# Antibody recognition of a bacterial DUF1844 protein

The target was a bacterial protein containing a DUF1844 domain. Its site combined a helical surface with an adjoining loop.

Target sequence: MEHNDRNDQLFQGLVFQYQQMTMMALGKISRPEGGIQSNLEEASLYIDLLAMIEEKTRGNLSGPLHRFITQTLQDLRLNFVDETQRARAAANGSPDESDAESGDTPQG

Starting antibody Fv: VH: EVQLQQSGAEVVRSGASVKLSCTASGFTFSSSYIHWVKQRPEKGLEWIGWINNKGKTIYVPKFQGKATMTADTSSNTAYLQLSSLTSEDTAVYYCNAQKFIFFLLESYWGQGTLVTVSA VL: DIVMTQSQKFMSTSVGDRVSITCKASQNLYGMLAWYQQKPGQSPKLMIYSMIFRYTGVPDRFTGSGSGTDFTLTISNMQSEDLADYFCQQTKLHPWTFGAGTKLELK

Folding the sequences together gives this model.
Amino acid sequence: MEHNDRNDQLFQGLVFQYQQMTMMALGKISRPEGGIQSNLEEASLYIDLLAMIEEKTRGNLSGPLHRFITQTLQDLRLNFVDETQRARAAANGSPDESDAESGDTPQG
Amino acid sequence: EVQLQQSGAEVVRSGASVKLSCTASGFTFSSSYIHWVKQRPEKGLEWIGWINNKGKTIYVPKFQGKATMTADTSSNTAYLQLSSLTSEDTAVYYCNAQKFIFFLLESYWGQGTLVTVSA
Amino acid sequence: DIVMTQSQKFMSTSVGDRVSITCKASQNLYGMLAWYQQKPGQSPKLMIYSMIFRYTGVPDRFTGSGSGTDFTLTISNMQSEDLADYFCQQTKLHPWTFGAGTKLELK
């Protein structure tokens, strides 16, 4: 049981890491070196990778782990749509790029 | 075993400066951030900022000009200098070393240094 | 700055109880929250990071949970060595900020 419990913890951590990478790429949390910077192509790739992980692990997760990865994906997809809509609104109006390139405070 | 050993308690006069140290053993600063945290009983914990192994520093704005963080990688020692001391600087000061390996956190705290500012 | 609120400063409890300590953030943290334990004269000890992950050596009776802005540290089967101050900390945005703490006391 120690190896199974450790694998569950590692899986949770992997999902969380992708969540953090995606949220950094969406400009919603500080990067470790500080600052806020978005990259929607990068965020989309991380969501696709996590979705692939969910698909490849179906039927092999505990109930809580399955809910964790599926709820995480749902939240990330909603955040991606929100940021896509914000980027389109900025492009159609008088866009201000400062929110993507300011805030050089480190996380750490 | 990892330890962060901080310098001893200080009693200093208002207007003076003090330099606190935090020495690591069983651990190197090469991929870590050293954070400094101030604690007063009635004000709780306040993050001062961090210094990395290349000497880059980030300070919370209220500590700009008050605190100066430096590090000596050859001695595995980080320093916090506090200048122009007032009674508001009387506190326990902690160093905290943090390092992530992927999602896994390694976090080590020093024992704290009491600084008492006298009139 | 993100404000962290622990509305209860003190909680009375007994050995064996299930205790829940709450923390509220002024904005969504996306799970970027830590819990610390501190006893008199000691440095803070990390208990939970990233909302749910127990730090090395922390007993499994400590569980973190929450969503968005509302977070809970739960201690099942409370032990005498668990009497301490407990602080939440957000790690989403700089500057990192802490709650004011909740002190567990014996009834």
């Amino acid at each position: 049981m120690e190896h199974n419990d450790r694998n569950d913890q590692l899986f949770q951590g992997l999902v969380f890491q992708y969540q953090q990478m995606t949220m950094m790429a969406l400009g919603k949390i500080s990067r470790p070196e500080g600052g806020i910077q978005s990259n929607l192509e990068e965020a989309s790739l991380y969501i696709d990778l996590l979705a692939m992980i969910e698909e490849k692990t179906r039927g092999n997760l505990s109930g809580p782990l399955h809910r964790f990865i599926t709820q995480t994906l749902q939240d990330l997809r909603l955040n991606f749509v929100d940021e896509t809509q914000r980027a389109r609104a900025a492009a159609n109006g008088s866009p201000d790029e400062s929110d993507a390139e300011s805030g050089d405070t480190p996380q750490g | 075993e990892v330890q962060l050993q901080q310098s001893g308690a200080e009693v200093v006069r208002s207007g003076a400066s003090v330099k606190l140290s935090c020495t690591a053993s069983g651990f190197t600063f090469s991929s870590s951030y050293i954070h400094w945290v101030k604690q007063r009983p009635e004000k709780g914990l306040e993050w001062i900022g961090w210094i990395n192994n290349k000497g880059k520093t980030i300070y919370v704005p209220k500590f700009q000009g008050k605190a100066t963080m430096t590090a000596d990688t050859s001695s595995n020692t980080a320093y916090l200098q506090l200048s122009s001391l007032t009674s508001e600087d009387t506190a326990v000061y902690y160093c905290n070393a943090q390092k992530f390996i992927f999602f896994l956190l390694e976090s080590y705290w020093g024992q704290g240094t009491l600084v008492t500012v006298s009139a | 700055d993100i404000v962290m609120t622990q509305s209860q400063k003190f909680m009375s409890t007994s050995v064996g109880d299930r205790v829940s300590i709450t923390c509220k953030a002024s904005q969504n943290l996306y799970g970027m929250l830590a819990w610390y334990q501190q006893k008199p004269g000691q440095s803070p000890k990390l208990m939970i990071y990233s909302m749910i992950f127990r730090y090395t050596g922390v007993p499994d009776r400590f569980t973190g949970s929450g969503s968005g802005t509302d977070f809970t540290l739960t201690i099942s089967n409370m032990q005498s060595e668990d009497l301490a101050d407990y602080f939440c900390q957000q790690t989403k945005l700089h500057p990192w900020t802490f709650g004011a703490g909740t002190k567990l006391e014996l009834k």

All structures and binding effects here were computed, not measured, and may be mistaken. The prefixes H: and L: mark heavy- and light-chain residues, numbered sequentially along each chain; target residues have no prefix.

Initially, CDR-H3 and CDR-L2 lay against the helical stretch from L10 to Q17, CDR-L1 met Q19, Q20 and M23, and CDR-L3 met the loop at I29 and S30. Each mutant was made from, and compared with, the template, the best design up to that point.

## H:I58M and L:Y30S

With H:I58M and L:Y30S, the antibody was far less likely to bind, by the model. H:I58 in CDR-H2 had made no stable contact, whereas L:Y30 in CDR-L1 had packed against M23 and hydrogen-bonded to Q19 through its backbone. No reliable pose emerged, leaving the lost ring a suspected cause.

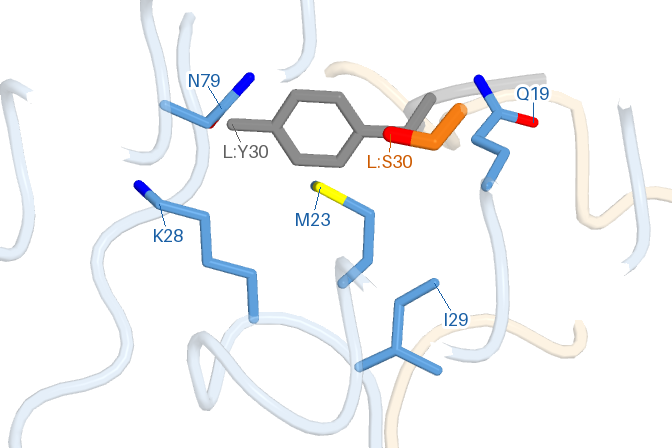
L:Y30S near Q19 and M23, with the old side chain gray, the new one orange and target residues blue. Here and below, any dashes link polar atoms that lie close in one sampled model; a bond that most other predictions lack is treated as absent in the text.

## L:Y30V and L:G31W

Pairing L:Y30V with L:G31W made the modelled interaction much weaker. Valine shortened the side chain facing M23, while tryptophan added bulk where glycine had grazed F16. The model could not place this mutant confidently, and either mutation might have been responsible.

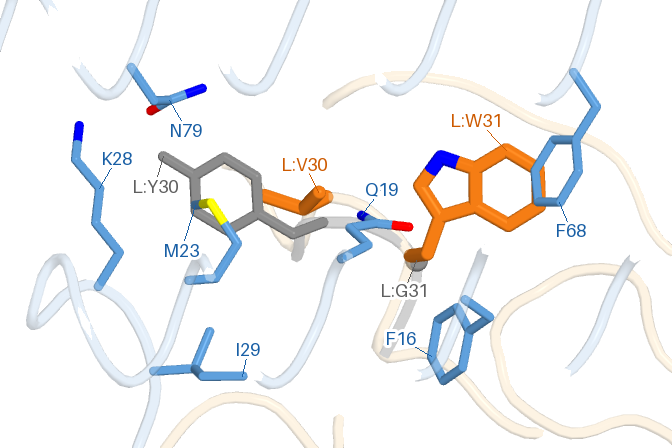
L:Y30V and L:G31W laid onto the earlier pose, near F16, Q19 and M23.

## L:S50Y

L:S50Y left the modelled interaction about the same. Serine and tyrosine at this CDR-L2 position both rested on F16, so the ring apparently added little. The template was retained.

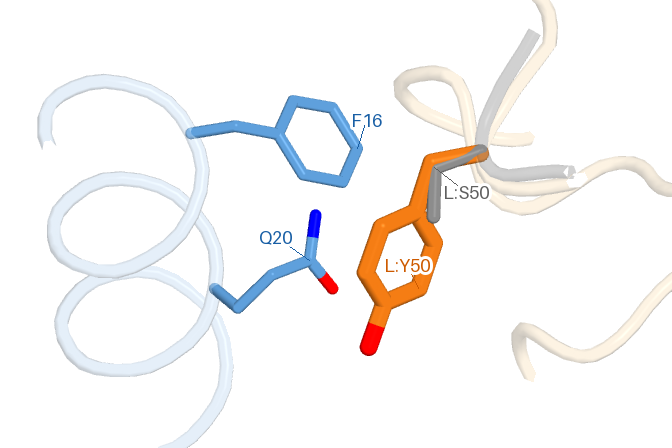
L:S50Y beside F16 and Q20.

## H:F100Q and L:K92R

The mutant carrying H:F100Q and L:K92R was more likely to bind, by the model, and became the template. In CDR-L3, arginine kept lysine's backbone-to-backbone hydrogen bond with S30, packed against I29 and bonded to the K28 backbone. Guanidinium groups suit exposed loop carbonyls, which may explain the gain, though the mutations were not separated. In CDR-H3, glutamine brushed Q20 where phenylalanine had made no lasting contact. Elsewhere, L:Y30 gained I29 and H:F102 lost Q17.

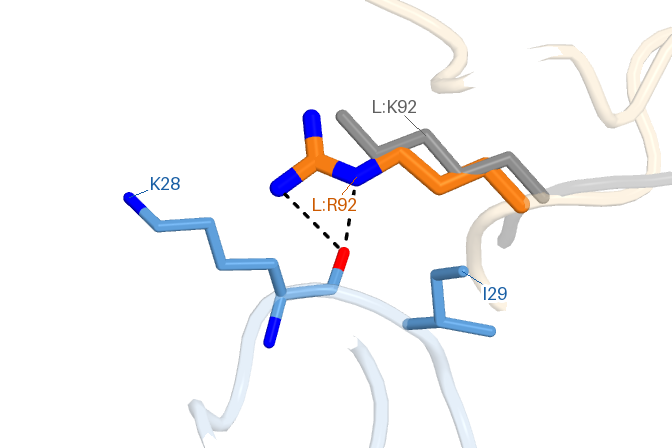
L:K92R beside K28 and I29.

## L:Y30E and L:F53G

The modelled interaction became far weaker with L:Y30E and L:F53G. Glutamate held M23 but lost Q19, K28 and I29. In CDR-L2, phenylalanine had covered Q12, G13 and F16, whereas glycine only skimmed Q12. The pose shifted, and new contacts with P32, F16 and F68 apparently could not replace those of the rings.

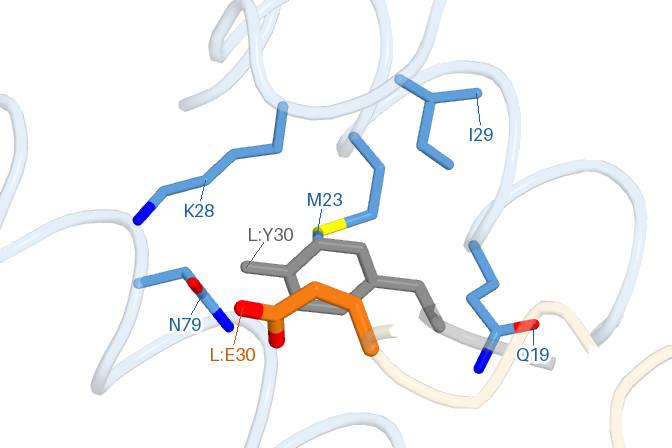
L:Y30E near Q19, M23, K28 and I29.

## H:Y33W and L:Y30N

H:Y33W with L:Y30N left the antibody much less likely to bind, by the model. The first enlarged a CDR-H1 residue lightly touching P32 and E33; the second put a small amide where a ring had met M23, K28 and I29. No dependable pose was available to explain the loss.

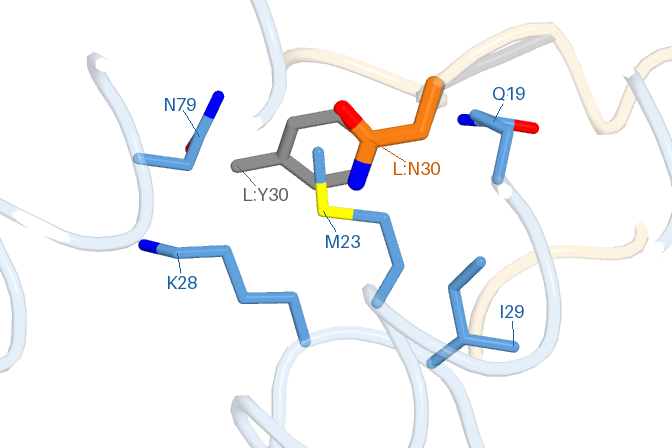
L:Y30N laid onto the earlier pose, near M23, K28 and I29.

## H:F103G and L:Y30S

Combining H:F103G and L:Y30S greatly weakened the modelled interaction. H:F103 in CDR-H3 had covered L10, G13 and L14, its backbone bonding to Q17. Removing both rings probably stripped nonpolar packing from separate parts of the site, although the resulting pose was uncertain.

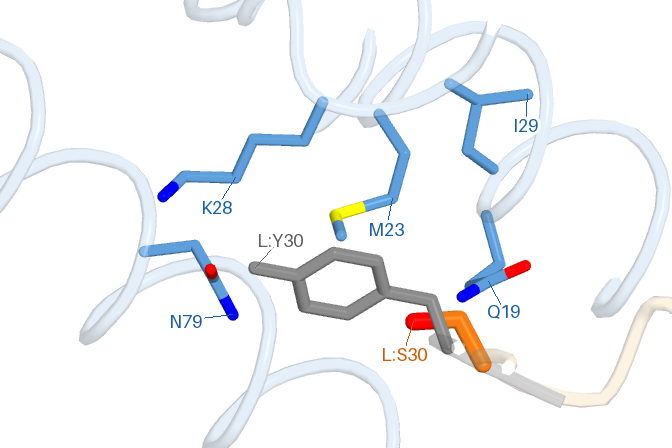
L:Y30S near Q19, M23 and I29.

## H:I58L and L:R92F

By the model, H:I58L plus L:R92F made binding far less likely. H:I58 had only brushed E33 and G34, while L:R92 had gripped the loop from K28 to S30. Phenylalanine's side chain cannot hydrogen-bond to the K28 backbone, a plausible cause that remained unconfirmed without a trustworthy pose.

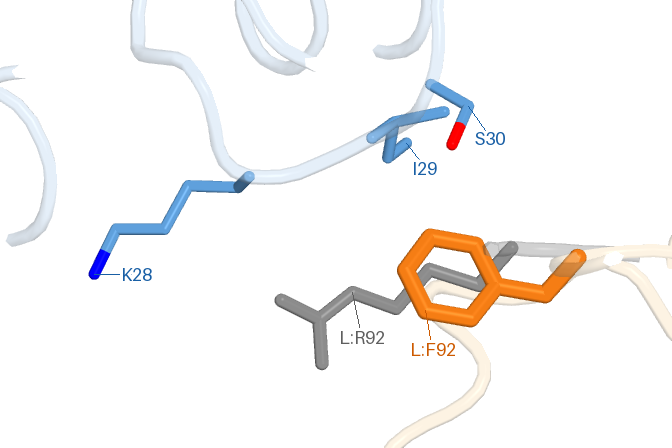
L:R92F beside K28, I29 and S30.

## H:W50M

H:W50M strengthened the modelled interaction and was carried forward. Both residues packed against E33 from CDR-H2, so the contacts did not explain the gain. Flexible methionine may simply have fitted the loop more easily.

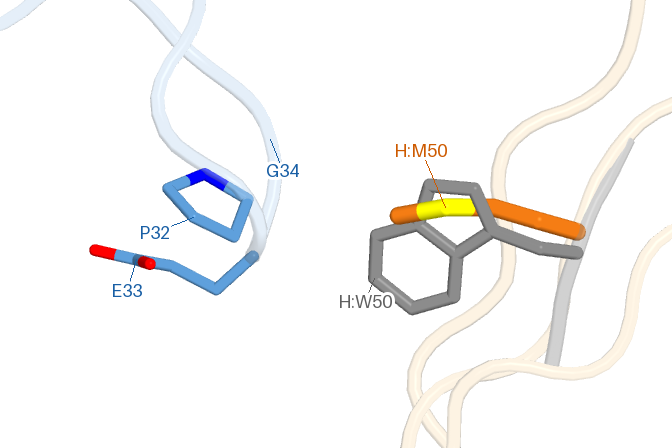
H:W50M near P32, E33 and G34, with the old binder laid onto the new pose.

## H:Y33V and H:F103W

With H:Y33V and H:F103W, the model judged binding more likely, and both entered the template. Tryptophan preserved phenylalanine's packing on L10, G13, L14 and Q17 and the backbone bond to Q17. Its broader ring may suit the space that glycine leaves on a helix. Valine loosened tyrosine's contact with P32 and E33, while H:M50 reached G34 and H:N52 packed against E33 and bonded to its backbone. The smaller residue perhaps let CDR-H2 approach, but neither mutation was tested alone.

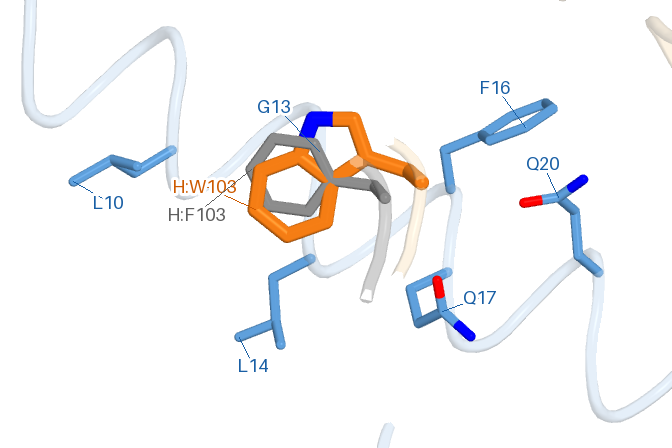
H:F103W against L10, G13, L14 and Q17.

## L:Y30F and L:L93P

The modelled interaction weakened sharply with L:Y30F and L:L93P. Phenylalanine kept tyrosine's contacts and added I29. In CDR-L3, proline gave up leucine's packing on I29 and only grazed S30. Although L:R92 gained a backbone bond to S30, L:H94 stopped packing there and H:K56 lost its bond to the G34 backbone. This pattern suggested that proline had disturbed the grip on the loop.

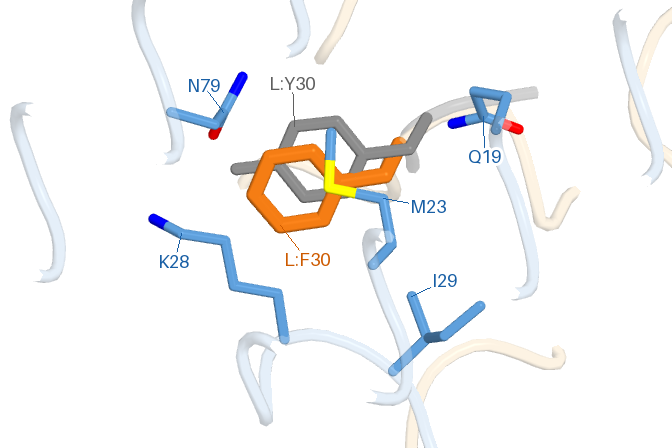
L:Y30F near Q19, M23, K28 and I29.

## L:Y30L

L:Y30L alone made the antibody less likely to bind, by the model. Leucine kept M23 and traded K28 for I29, but the backbone bond to Q19 disappeared. Hydrophobicity thus seemed insufficient; a ring may help hold this backbone in place.

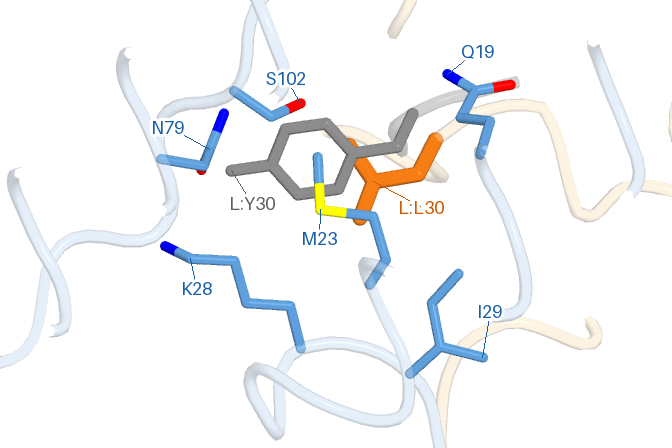
L:Y30L near Q19, M23, K28 and I29.

## L:G31L

After L:G31L, the antibody was about as likely to bind as before, by the model. Leucine reached F16, where glycine had no consistent contact. As with L:S50Y, more bulk beside F16 brought no evident benefit, and the template stood.

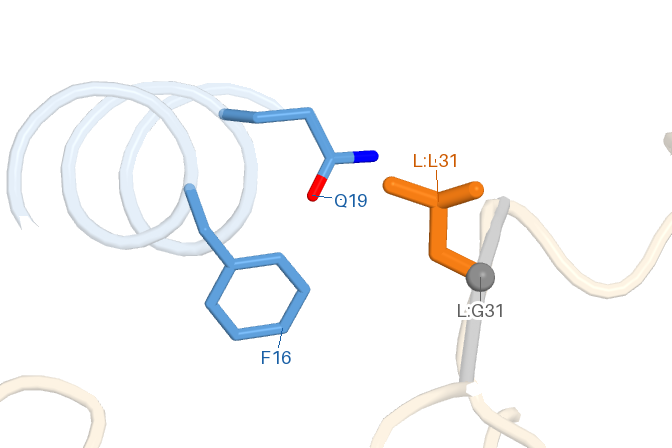
L:G31L beside F16 and Q19.

## H:V33I and L:L93N

H:V33I together with L:L93N weakened the modelled interaction. Isoleucine packed more fully against P32 and E33, and asparagine exchanged packing on I29 for a bond to the S30 backbone. Meanwhile H:M50 and H:K56 lost G34, and L:H94 lost its packing on S30. Either mutation could have unsettled the loop contacts.

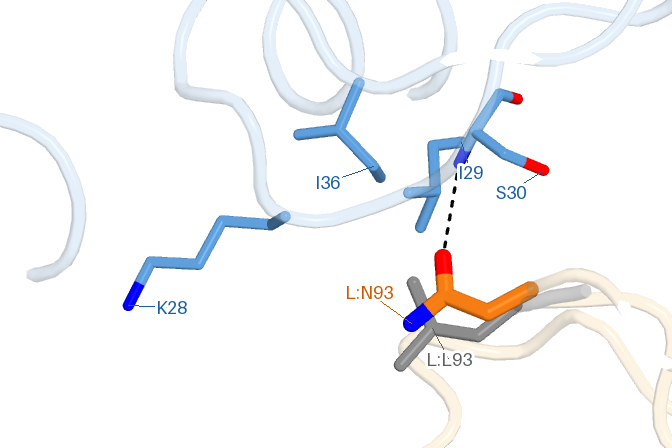
L:L93N near I29 and S30.

## H:F102P and L:G31L

The mutant with H:F102P and L:G31L was far less likely to bind, by the model. Leucine again met F16, but proline retained only a light touch of phenylalanine's contact with Q17, and L:I52 lost Q12. Since L:G31L alone had been neutral, proline was the probable cause, through lost packing or a constrained CDR-H3.

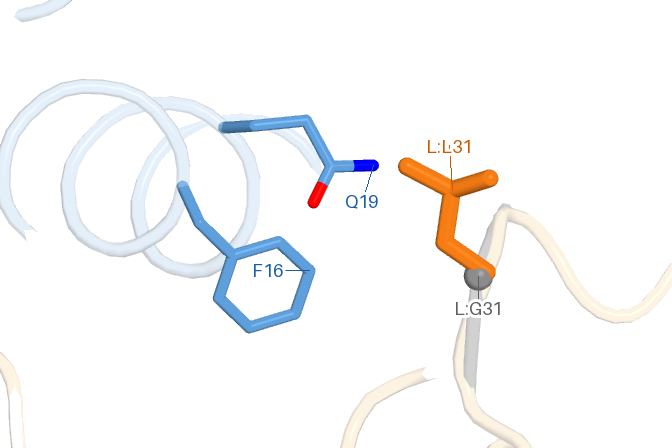
L:G31L beside F16 and Q19.

## H:W103R and L:Y30M

H:W103R and L:Y30M produced a much weaker modelled interaction. Arginine kept only packing on Q17, losing the backbone bond along with L10, G13 and L14, a nonpolar patch probably ill suited to a charge. Methionine packed against M23, K28 and I29 but lacked the Q19 bond, and L:I52 again lost Q12.

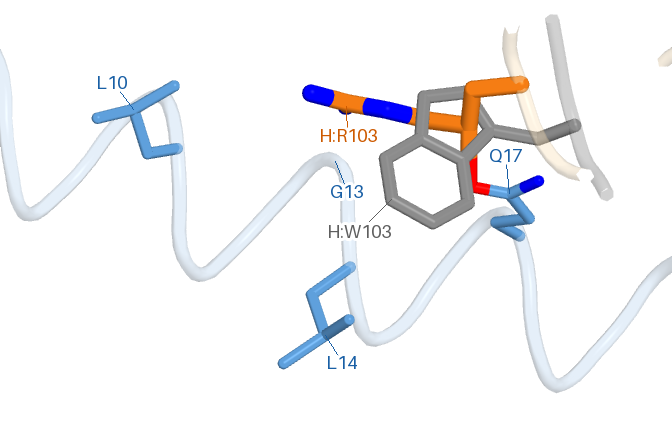
H:W103R near L10, G13, L14 and Q17, with the old binder laid onto the new pose.

## The resulting design

The best design carried H:Y33V, H:W50M, H:F100Q, H:F103W and L:K92R. By the model, it was far more likely to bind than the starting antibody, and its interface was confidently predicted.

Final sequence: VH: EVQLQQSGAEVVRSGASVKLSCTASGFTFSSSVIHWVKQRPEKGLEWIGMINNKGKTIYVPKFQGKATMTADTSSNTAYLQLSSLTSEDTAVYYCNAQKQIFWLLESYWGQGTLVTVSA VL: DIVMTQSQKFMSTSVGDRVSITCKASQNLYGMLAWYQQKPGQSPKLMIYSMIFRYTGVPDRFTGSGSGTDFTLTISNMQSEDLADYFCQQTRLHPWTFGAGTKLELK

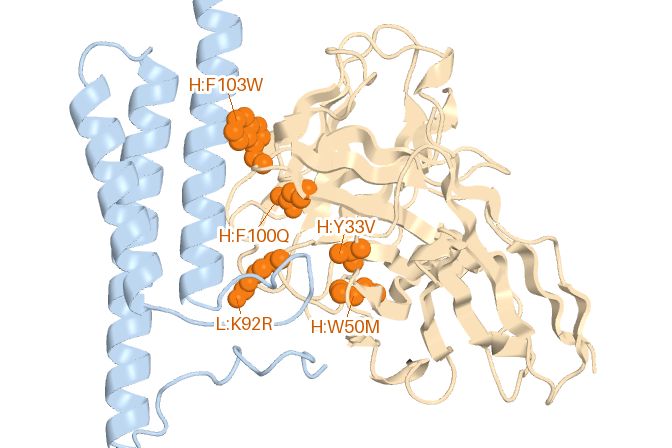
The final complex, with the target pale blue, the binder pale orange and mutated side chains as orange spheres.

## What the target favored

On the helix, the predictions favored aromatic side chains: tryptophan at H:103 over L10, G13 and L14, phenylalanine at H:102 against Q17 and at L:53 against G13 and F16, and tyrosine at L:30 against M23, with its backbone bonded to Q19.

On the loop, they favored hydrogen bonds to the target's backbone, from arginine at L:92, asparagine at H:52 and lysine at H:56, supported by leucine at L:93 against I29. Methionine was preferred to tryptophan at H:50, and the best design had a compact valine at H:33.

The predictions argued against nonaromatic residues at L:30 and proline at H:102, and found no reward for extra bulk beside F16. Less certainly, because the mutations came in pairs, they discouraged glycine or arginine at H:103, glycine at L:53, phenylalanine at L:92, and proline or asparagine at L:93.